Nanobody variants against a Thermotogota eL8/eL30/eS12/Gadd45 domain protein

The target is a ribosomal protein eL8/eL30/eS12/Gadd45 domain-containing protein from a Thermotogota bacterium. The sequence used may cover only one domain of it.

Target sequence: MKMCGKTERFLGLLGLAKRAGKVVWGKDRLKKAIRSRRLRLLLLSSDIGETVERDLIYKAGRRKIYCVRLCGVTKEDLGQALGSPGGISAVGITDRKLAEKIMNVLPRGDEIGA

The binder is a nanobody (VHH) of 123 residues, with this starting sequence: QVKLEESGGGSVQAGGSLRLSCAASGHDFIFPEIGWFRQVPGKEREGVARIITGSTNTWYADSVRDRFTISQDNAKNTVYLQMNSLKLEDTAIYYCTLSYGVYGWGSEDYYVWGQGTQVTVSS

In silico complex, binder last:
């Protein structure tokens, strides 16, 4: 049973997306990108705060952007992968092809059945 | 408005096979997550299988793993559930669902539900 597999590959692809200029983070920049429908994928850290999480899920849902909380990938992990020492609670991917590759290795929990 | 149309249900003897289809329309999600829940009358719904369409990311309940296969045909916006080696306990109403990603599989606020298709397995 693979609960959070592929975290290493996921972080590698995220770094590639950042180097290609296809990543957005920061509360205001994310909200703007959601509103303008520039995001193809919205990823939330496993330890994102409840209020921020609820707000982003709602906004992403209104724009039909796939939004998921990552399994086992913390704010610190995302910050390190993206070169932001303060940690990153949410990150958006703006390129469809990179989003597709990331979705193939997405570290999600085994949560079906509830 | 998002619309789900299910088909492929019916009656089959134990050990037999059925293939369910779920056609989704009226959405523009880049990665719709489509799957099935099933429900025996009087019991709670349970997840069966799902796929993040446009990817290879799938999940199966333990009770159906290795017997059921979920697959997709993006050209038709259709997801299939191939059900092999059917057992009496697979008898249920099968509901197709669509979401745009979320936490947990009981978070129905973000799911669109089909009308359901009956699957009956007899000995």
């Amino acid at each position: 049973m693979k609960m959070c597999g592929k975290t290493e590959r996921f972080l590698g692809l995220l770094g590639l997306a950042k180097r290609a200029g296809k990543v957005v983070w920061g509360k205001d920049r994310l909200k703007k990108a959601i509103r303008s429908r520039r995001l193809r994928l919205l990823l939330l850290s496993s330890d994102i705060g409840e209020t921020v999480e609820r707000d982003l899920i709602y906004k992403a849902g209104r724009r039909k952007i796939y939004c998921v909380r990552l399994c086992g990938v913390t704010k610190e992990d995302l910050g390190q992968a993206l070169g932001s020492p303060g940690g990153i609670s949410a990150v958006g991917i703006t390129d469809r092809k990179l989003a597709e590759k990331i979705m193939n290795v997405l570290p999600r929990g085994d949560e079906i059945g509830a | 408005q998002v619309k789900l149309e299910e088909s492929g249900g019916g009656s089959v003897q134990a050990g037999g096979s059925l293939r369910l289809s779920c056609a989704a329309s009226g959405h523009d999600f880049i990665f719709p997550e489509i799957g099935w829940f099933r429900q025996v009358p009087g019991k709670e719904r349970e997840g069966v299988a799902r796929i993040i369409t446009g990817s290879t990311n799938t999940w199966y309940a333990d009770s159906v793993r290795d017997r059921f296969t979920i697959s997709q045909d993006n050209a038709k916006n259709t997801v299939y559930l191939q059900m092999n080696s059917l057992k009496l306990e697979d008898t249920a109403i099968y509901y197709c669902t669509l979401s745009y990603g979320v936490y947990g599989w009981g978070s129905e606020d973000y799911y669109v539900w089909g009308q359901g298709t009956q699957v009956t397995v007899s000995s």

The site on the target includes a strand running from Cys67 to Arg69, the nearby Lys64, Tyr66 and Arg40, and helices carrying Ile57 and the stretch from Arg96 to Asn104. It continues into the C-terminal tail, from Arg108 onward. Numbering is sequential along each chain and follows no antibody scheme.

All structures and outcomes here are model predictions, so experiments might show different effects on binding. Each variant is built on and compared with the baseline, which is the best design up to that point.

1. Arg50Leu replaces a CDR2 arginine that sits close to target Arg108, a charge of the same sign. Its predicted effect on binding is a probable impairment, and the starting design remains the baseline. The variant cannot be placed on the target with confidence, so its contacts are unknown. Removing an apparent repulsion is not enough here, perhaps because the arginine's length and polar tip are useful beside a tail that also carries acidic residues.

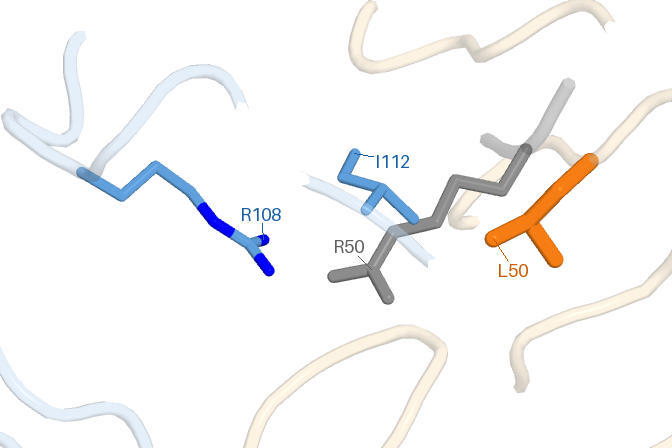
Arg50Leu beside target Arg108 and Ile112, with the old side chain in gray, the new one in orange and target residues in blue. Only one of the repeated predictions is pictured each time, with dashes for its possible hydrogen bonds; only those that persist from model to model count as bonds in the text.

2. Glu33Asp + Gly101Asn alters CDR1 and CDR3. Binder Glu33 has a hydrogen bond to target Tyr66 and a salt bridge with target Arg108, while Gly101 only grazes target Tyr66 and Cys67. The modelled interaction loses strength against the baseline, and neither swap is kept. No reliable bound structure emerges. Aspartate may be too short to reach the glutamate's partners, or asparagine may crowd the target strand, but the two effects cannot be separated.

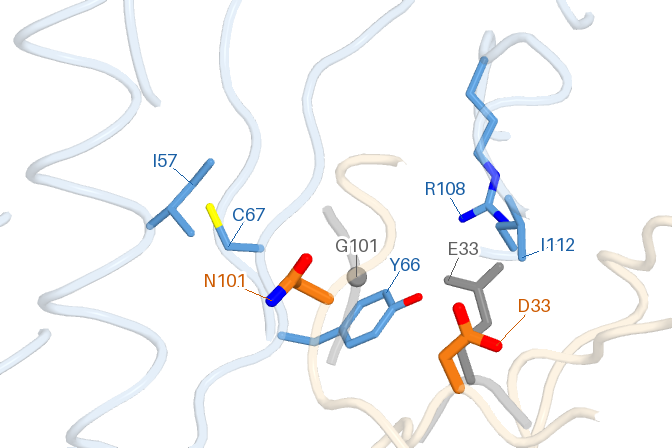
Glu33Asp + Gly101Asn, shown with target Ile57, Tyr66, Cys67, Arg108 and Ile112.

3. Ile30Glu puts an acid in CDR1 where isoleucine rests against target Arg40. Once it is introduced, the nanobody is predicted to bind more tightly, and this variant becomes the baseline. Glu30 forms a salt bridge with target Arg40 and lies against target Arg96. The binder also shifts, so that its Arg50 pairs with target Asp110 and its Asp28 loses a salt bridge with target Arg37. A negative charge probably suits this arginine-rich patch better than a hydrocarbon does.

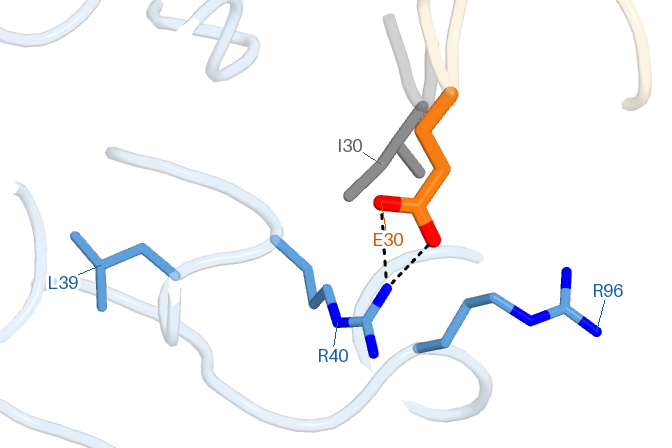
Ile30Glu among target Leu39, Arg40 and Arg96.

4. Pro32Ala changes a CDR1 residue that has no consistent contact with the target. Introducing it raises the predicted affinity by a large margin, and the swap is carried forward. Ala32 itself only brushes target Tyr66. Target Lys64 gains a hydrogen bond to the backbone of binder Gly26 and contact with binder Tyr100, while the salt bridges from binder Asp28 to target Lys64 and from binder Arg50 to target Asp110 disappear. These contacts hardly explain so large a gain. Proline restricts the backbone, so removing it may let the loop settle more favorably.

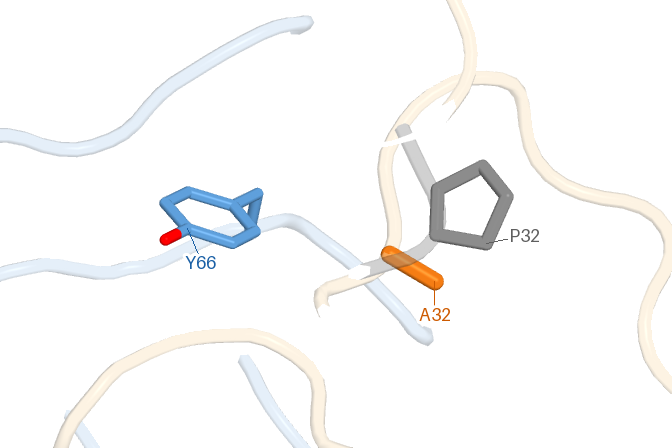
Pro32Ala next to target Tyr66.

5. Tyr100Gln replaces a CDR3 tyrosine that leans on target Lys64 and shares a backbone hydrogen bond with target Cys67. Applied to this binder, the swap is predicted to be detrimental, and it is dropped. Gln100 keeps those contacts and adds a hydrogen bond to the backbone of target Ile65, and binder Val102 also pairs with the Cys67 backbone. However, binder Gly26 loses its bond to target Lys64, and binder Phe31 leaves target Arg40. The broad ring may provide packing that extra hydrogen bonds cannot replace.

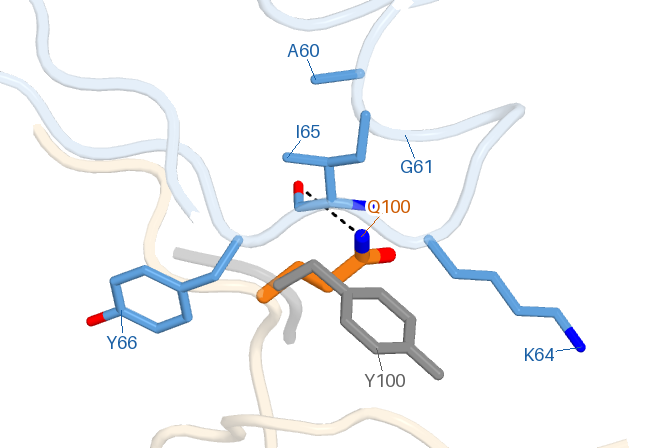
Tyr100Gln with target Ala60, Gly61, Lys64, Ile65 and Tyr66.

6. Glu30Arg + Tyr100Ile reverses the charge of a residue lying against target Arg96 and replaces the tyrosine that contacts target Lys64 and Cys67. The computed verdict is a greatly impaired binder, so the baseline stands. The variant has no dependable placement on the target. An arginine near target Arg40 and Arg96 would plausibly be repelled, and isoleucine may fit poorly in place of the ring, but either swap could account for the loss.

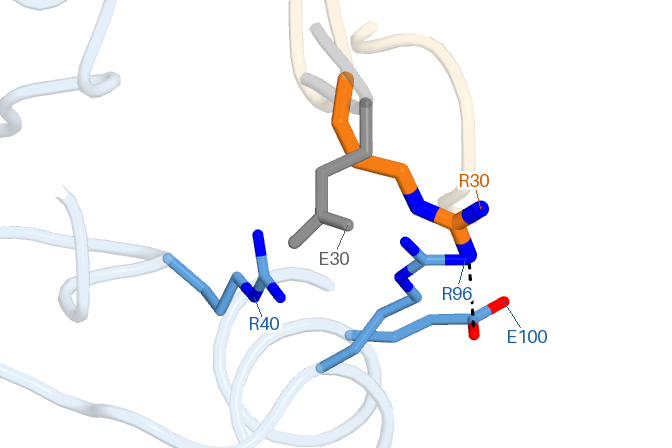
The Glu30Arg swap near target Arg40, Arg96 and Glu100.

7. Ile52Tyr + Tyr110Val enlarges a CDR2 residue that touches target Tyr66 and Met103, and shrinks a CDR3 residue that touches target Ile57. The prediction for the pair is a large impairment, and both are discarded. How this variant would sit on the target is uncertain. Crowding at binder position 52 and lost packing at position 110 are both possible causes.

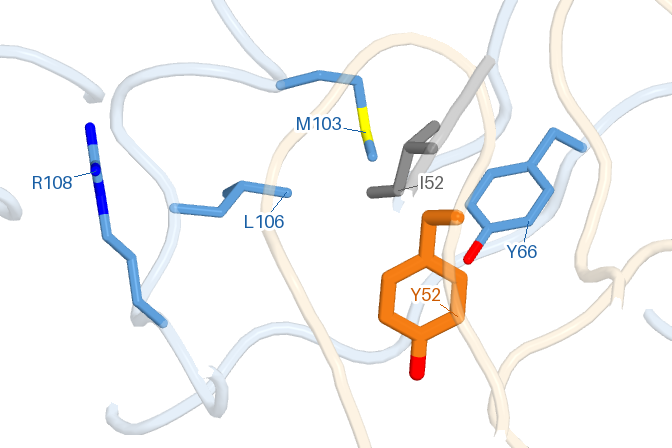
The Ile52Tyr swap with target Tyr66, Met103, Leu106 and Arg108.

8. Val102Tyr places a larger side chain in CDR3, where valine makes only faint contact with target Cys67 and Arg108. The modelled interaction gains strength over the baseline, and the swap is kept. Tyr102 lies against target Arg108, and its backbone hydrogen-bonds to the backbones of target Cys67 and Arg69. Binder Tyr103 now touches Cys67 too, although some contacts elsewhere, including binder Gly26 to target Lys64, are lost. The ring probably fills space beside the arginine and helps hold CDR3 along the target strand.

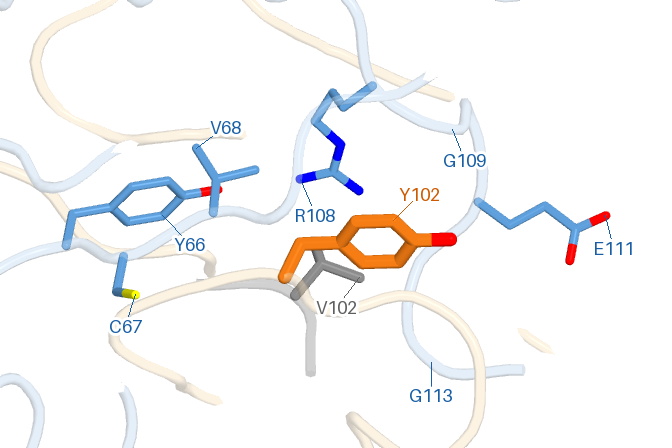
Val102Tyr with target residues including Tyr66, Cys67, Val68, Arg108 and Gly113.

9. Tyr103Phe removes the hydroxyl from a CDR3 residue that sits against target Ile57 and Cys67 and has a backbone hydrogen bond to target Arg69. With this swap the nanobody is expected to become a weaker binder, so tyrosine stays. Phe103 retains the packing but loses the bond to Arg69, and binder Tyr111 lets go of target Gly113. Since the bond to Arg69 comes from the backbone, the hydroxyl may act indirectly, by influencing how the loop sits.

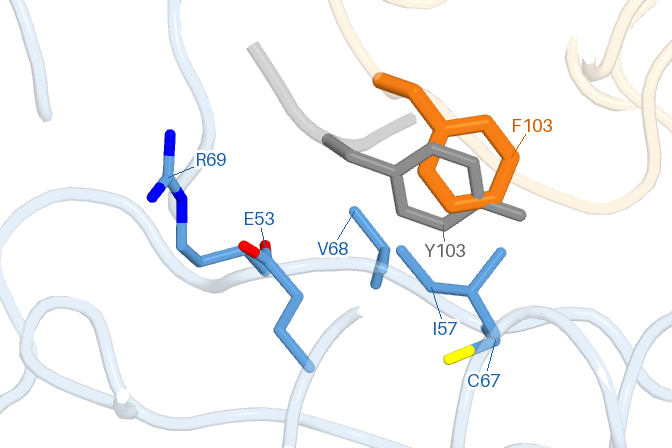
Tyr103Phe beside target Glu53, Ile57, Cys67, Val68 and Arg69.

10. Glu33Phe puts an aromatic ring in place of the CDR1 acid that bonds to target Tyr66 and Arg108. Introducing it lowers the predicted affinity, and the baseline is unchanged. Phe33 gives up those polar contacts and rests on target Ile112. Binder Arg50 gains a salt bridge with target Glu111, while binder Trp59 loses a hydrogen bond to the backbone of target Asp110. The result suggests that glutamate's polar pairing is worth more here than added hydrophobic surface.

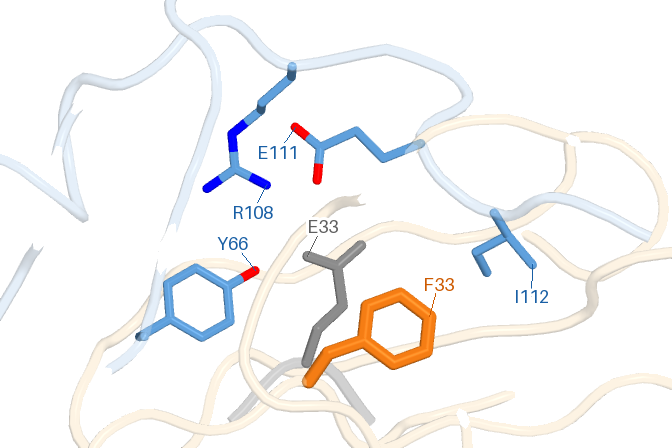
Glu33Phe with target Tyr66, Arg108, Glu111 and Ile112.

11. Glu108Leu changes a binder CDR3 residue that just reaches target Gly113. The swap is predicted to be neutral for binding and is not carried forward. Leu108 makes fuller contact with Gly113, binder Gly26 regains its bond to target Lys64, and binder Phe31 returns to target Arg40. The position probably lies at the rim of the interface, where a little more packing counts for little.

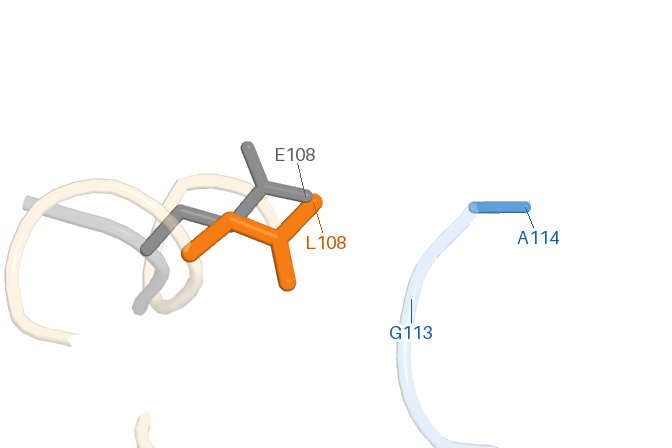
Binder swap Glu108Leu near target Gly113 and Ala114.

12. Ser55Thr + Thr56Asp changes neighbors in CDR2. Ser55 lightly touches target Met103 and Asn104, and Thr56 hydrogen-bonds to Asn104 through its backbone and side chain. The computed verdict is an improved binder, and both swaps enter the baseline. Thr55 settles against target Met103, while Asp56 keeps only the backbone bond. Binder Asn57 gains a backbone bond to target Asn104, and binder Tyr102 bonds to the backbone of target Gly113, though binder Trp59 loses its bond to target Asp110. CDR2 may fit the end of the helix more closely, but neither swap can be credited alone.

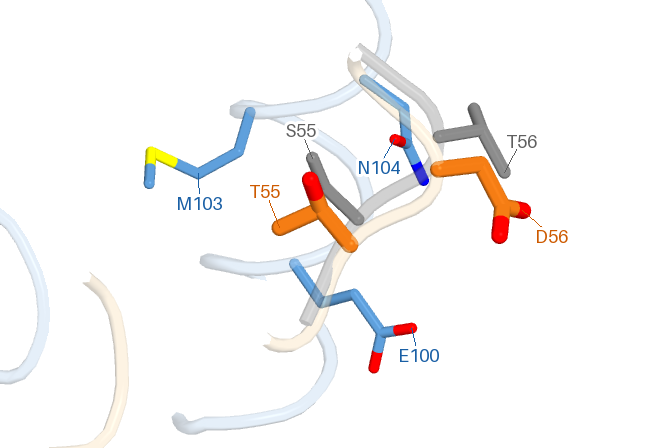
Ser55Thr + Thr56Asp alongside target Glu100, Met103 and Asn104.

13. Ile52Thr puts a smaller, polar residue where the CDR2 isoleucine rests against target Tyr66. The predicted effect is a probable impairment, and isoleucine is retained. Thr52 still touches Tyr66 and adds a hydrogen bond to target Arg108. Elsewhere, binder Phe31 parts from target Arg40, framework Phe37 parts from target Ile112, and binder Arg50 loses its bond to the backbone of target Asp110. The size and nonpolar shape of isoleucine may support these surrounding contacts.

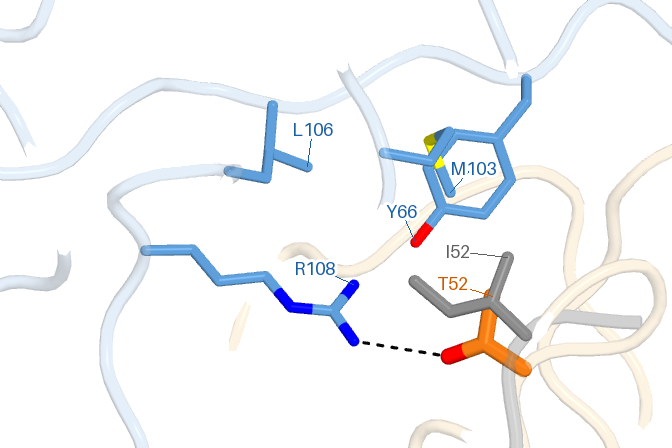
Ile52Thr among target Tyr66, Met103, Leu106 and Arg108.

14. Glu30Ile + Phe31Leu restores the original residue at position 30 and shrinks its CDR1 neighbor. In the baseline, Glu30 forms salt bridges with target Arg40 and Arg96, and Phe31 nestles among target Arg40, Tyr66, Arg96, Ala99, Glu100 and Met103. The modelled interaction loses a great deal of strength, and the pair is rejected. The binder shifts, with Ile30 touching target Arg96 and Glu100 and Leu31 reaching only target Arg40 and Met103. Backbone bonds to target Arg69 and Asn104 also break. Lost charge pairing and a less well filled pocket may both contribute.

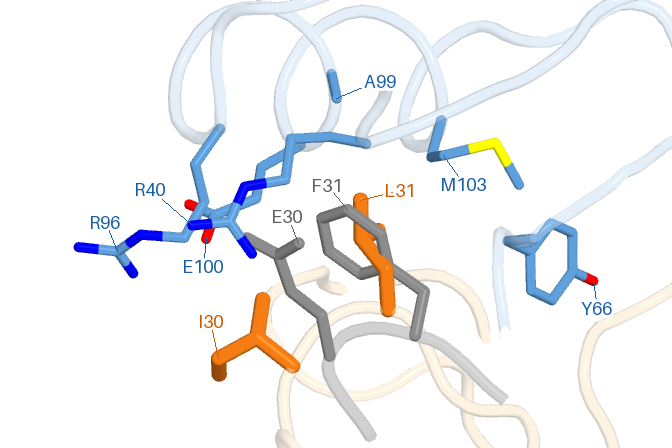
Glu30Ile + Phe31Leu with target Arg40, Tyr66, Arg96, Ala99, Glu100 and Met103.

15. Tyr100Leu substitutes an aliphatic side chain for the CDR3 ring that lies on target Lys64, at a position paired with the backbone of target Cys67. Once it is introduced, the nanobody is predicted to bind more weakly, and the baseline holds. Leu100 preserves those contacts, but binder Tyr102 loses hydrogen bonds to target Cys67 and Gly113, and binder Phe31 leaves target Arg96. Since glutamine also falls short here, the tyrosine's shape seems to matter more than polarity or hydrophobicity alone.

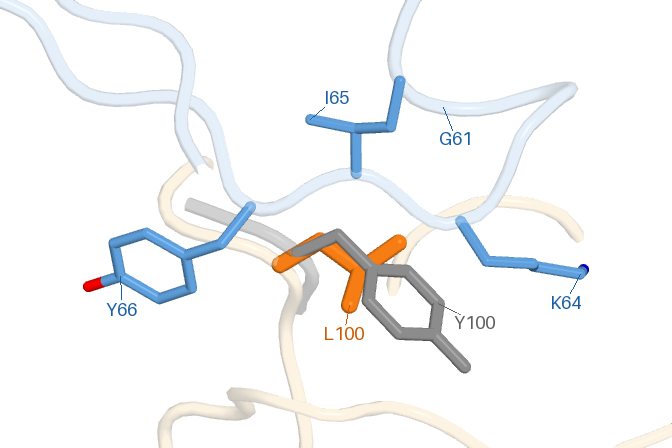
Tyr100Leu beside target Gly61, Lys64, Ile65 and Tyr66.

16. Phe29Asn replaces a CDR1 ring that has no lasting target contact in the baseline. Introducing it leaves the predicted affinity about the same, and the swap is not adopted. Asn29 skims target Arg96, while binder Glu30 loses its packing against that residue and binder Tyr102 loses its bond to target Gly113. The side chain at position 29 probably contributes little in this arrangement.

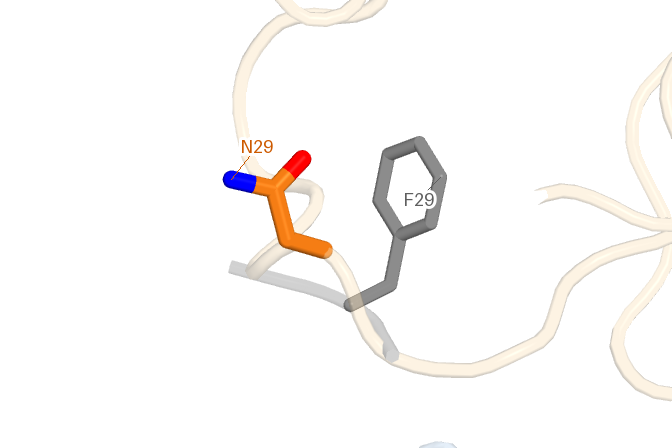
Phe29Asn, with no target residue near enough to be drawn.

The best design overall is variant 12, which carries Ile30Glu + Pro32Ala + Ser55Thr + Thr56Asp + Val102Tyr. It is predicted to bind far better than the starting design, and its interface is modelled with confidence.

Final sequence: QVKLEESGGGSVQAGGSLRLSCAASGHDFEFAEIGWFRQVPGKEREGVARIITGTDNTWYADSVRDRFTISQDNAKNTVYLQMNSLKLEDTAIYYCTLSYGYYGWGSEDYYVWGQGTQVTVSS

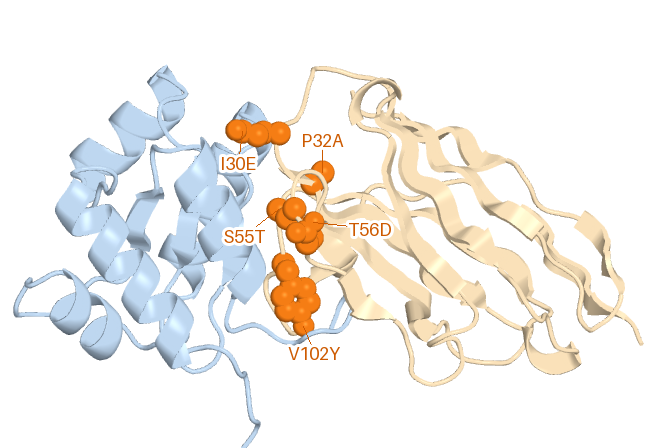
The whole final complex, with the target in pale blue, the binder in pale orange and side chains that differ from the start as orange spheres.

In CDR1, the predictions favor glutamate at position 30 to meet target Arg40 and Arg96, phenylalanine at 31 between target Tyr66 and the neighboring helix, alanine over proline at 32, and glutamate at 33 for target Tyr66 and Arg108. In CDR2, they favor Arg50 beside the target's tail, Ile52 against target Tyr66, and the Thr55 and Asp56 pair at target Met103 and Asn104. In CDR3, they favor tyrosines at 100, 102 and 103, whose backbones bond along the target strand while their rings cover target Lys64, Arg108 and Ile57.

The predictions argue against replacing these tyrosines, making binder position 33 or 50 hydrophobic, or putting a small polar residue at 52, even when a new contact appears. Removing the acid at 30, shrinking 31 or 110, and enlarging 52 also look unfavorable, though that evidence comes mostly from paired swaps. Binder positions 29 and 108 tolerate the swaps tried, with no predicted gain.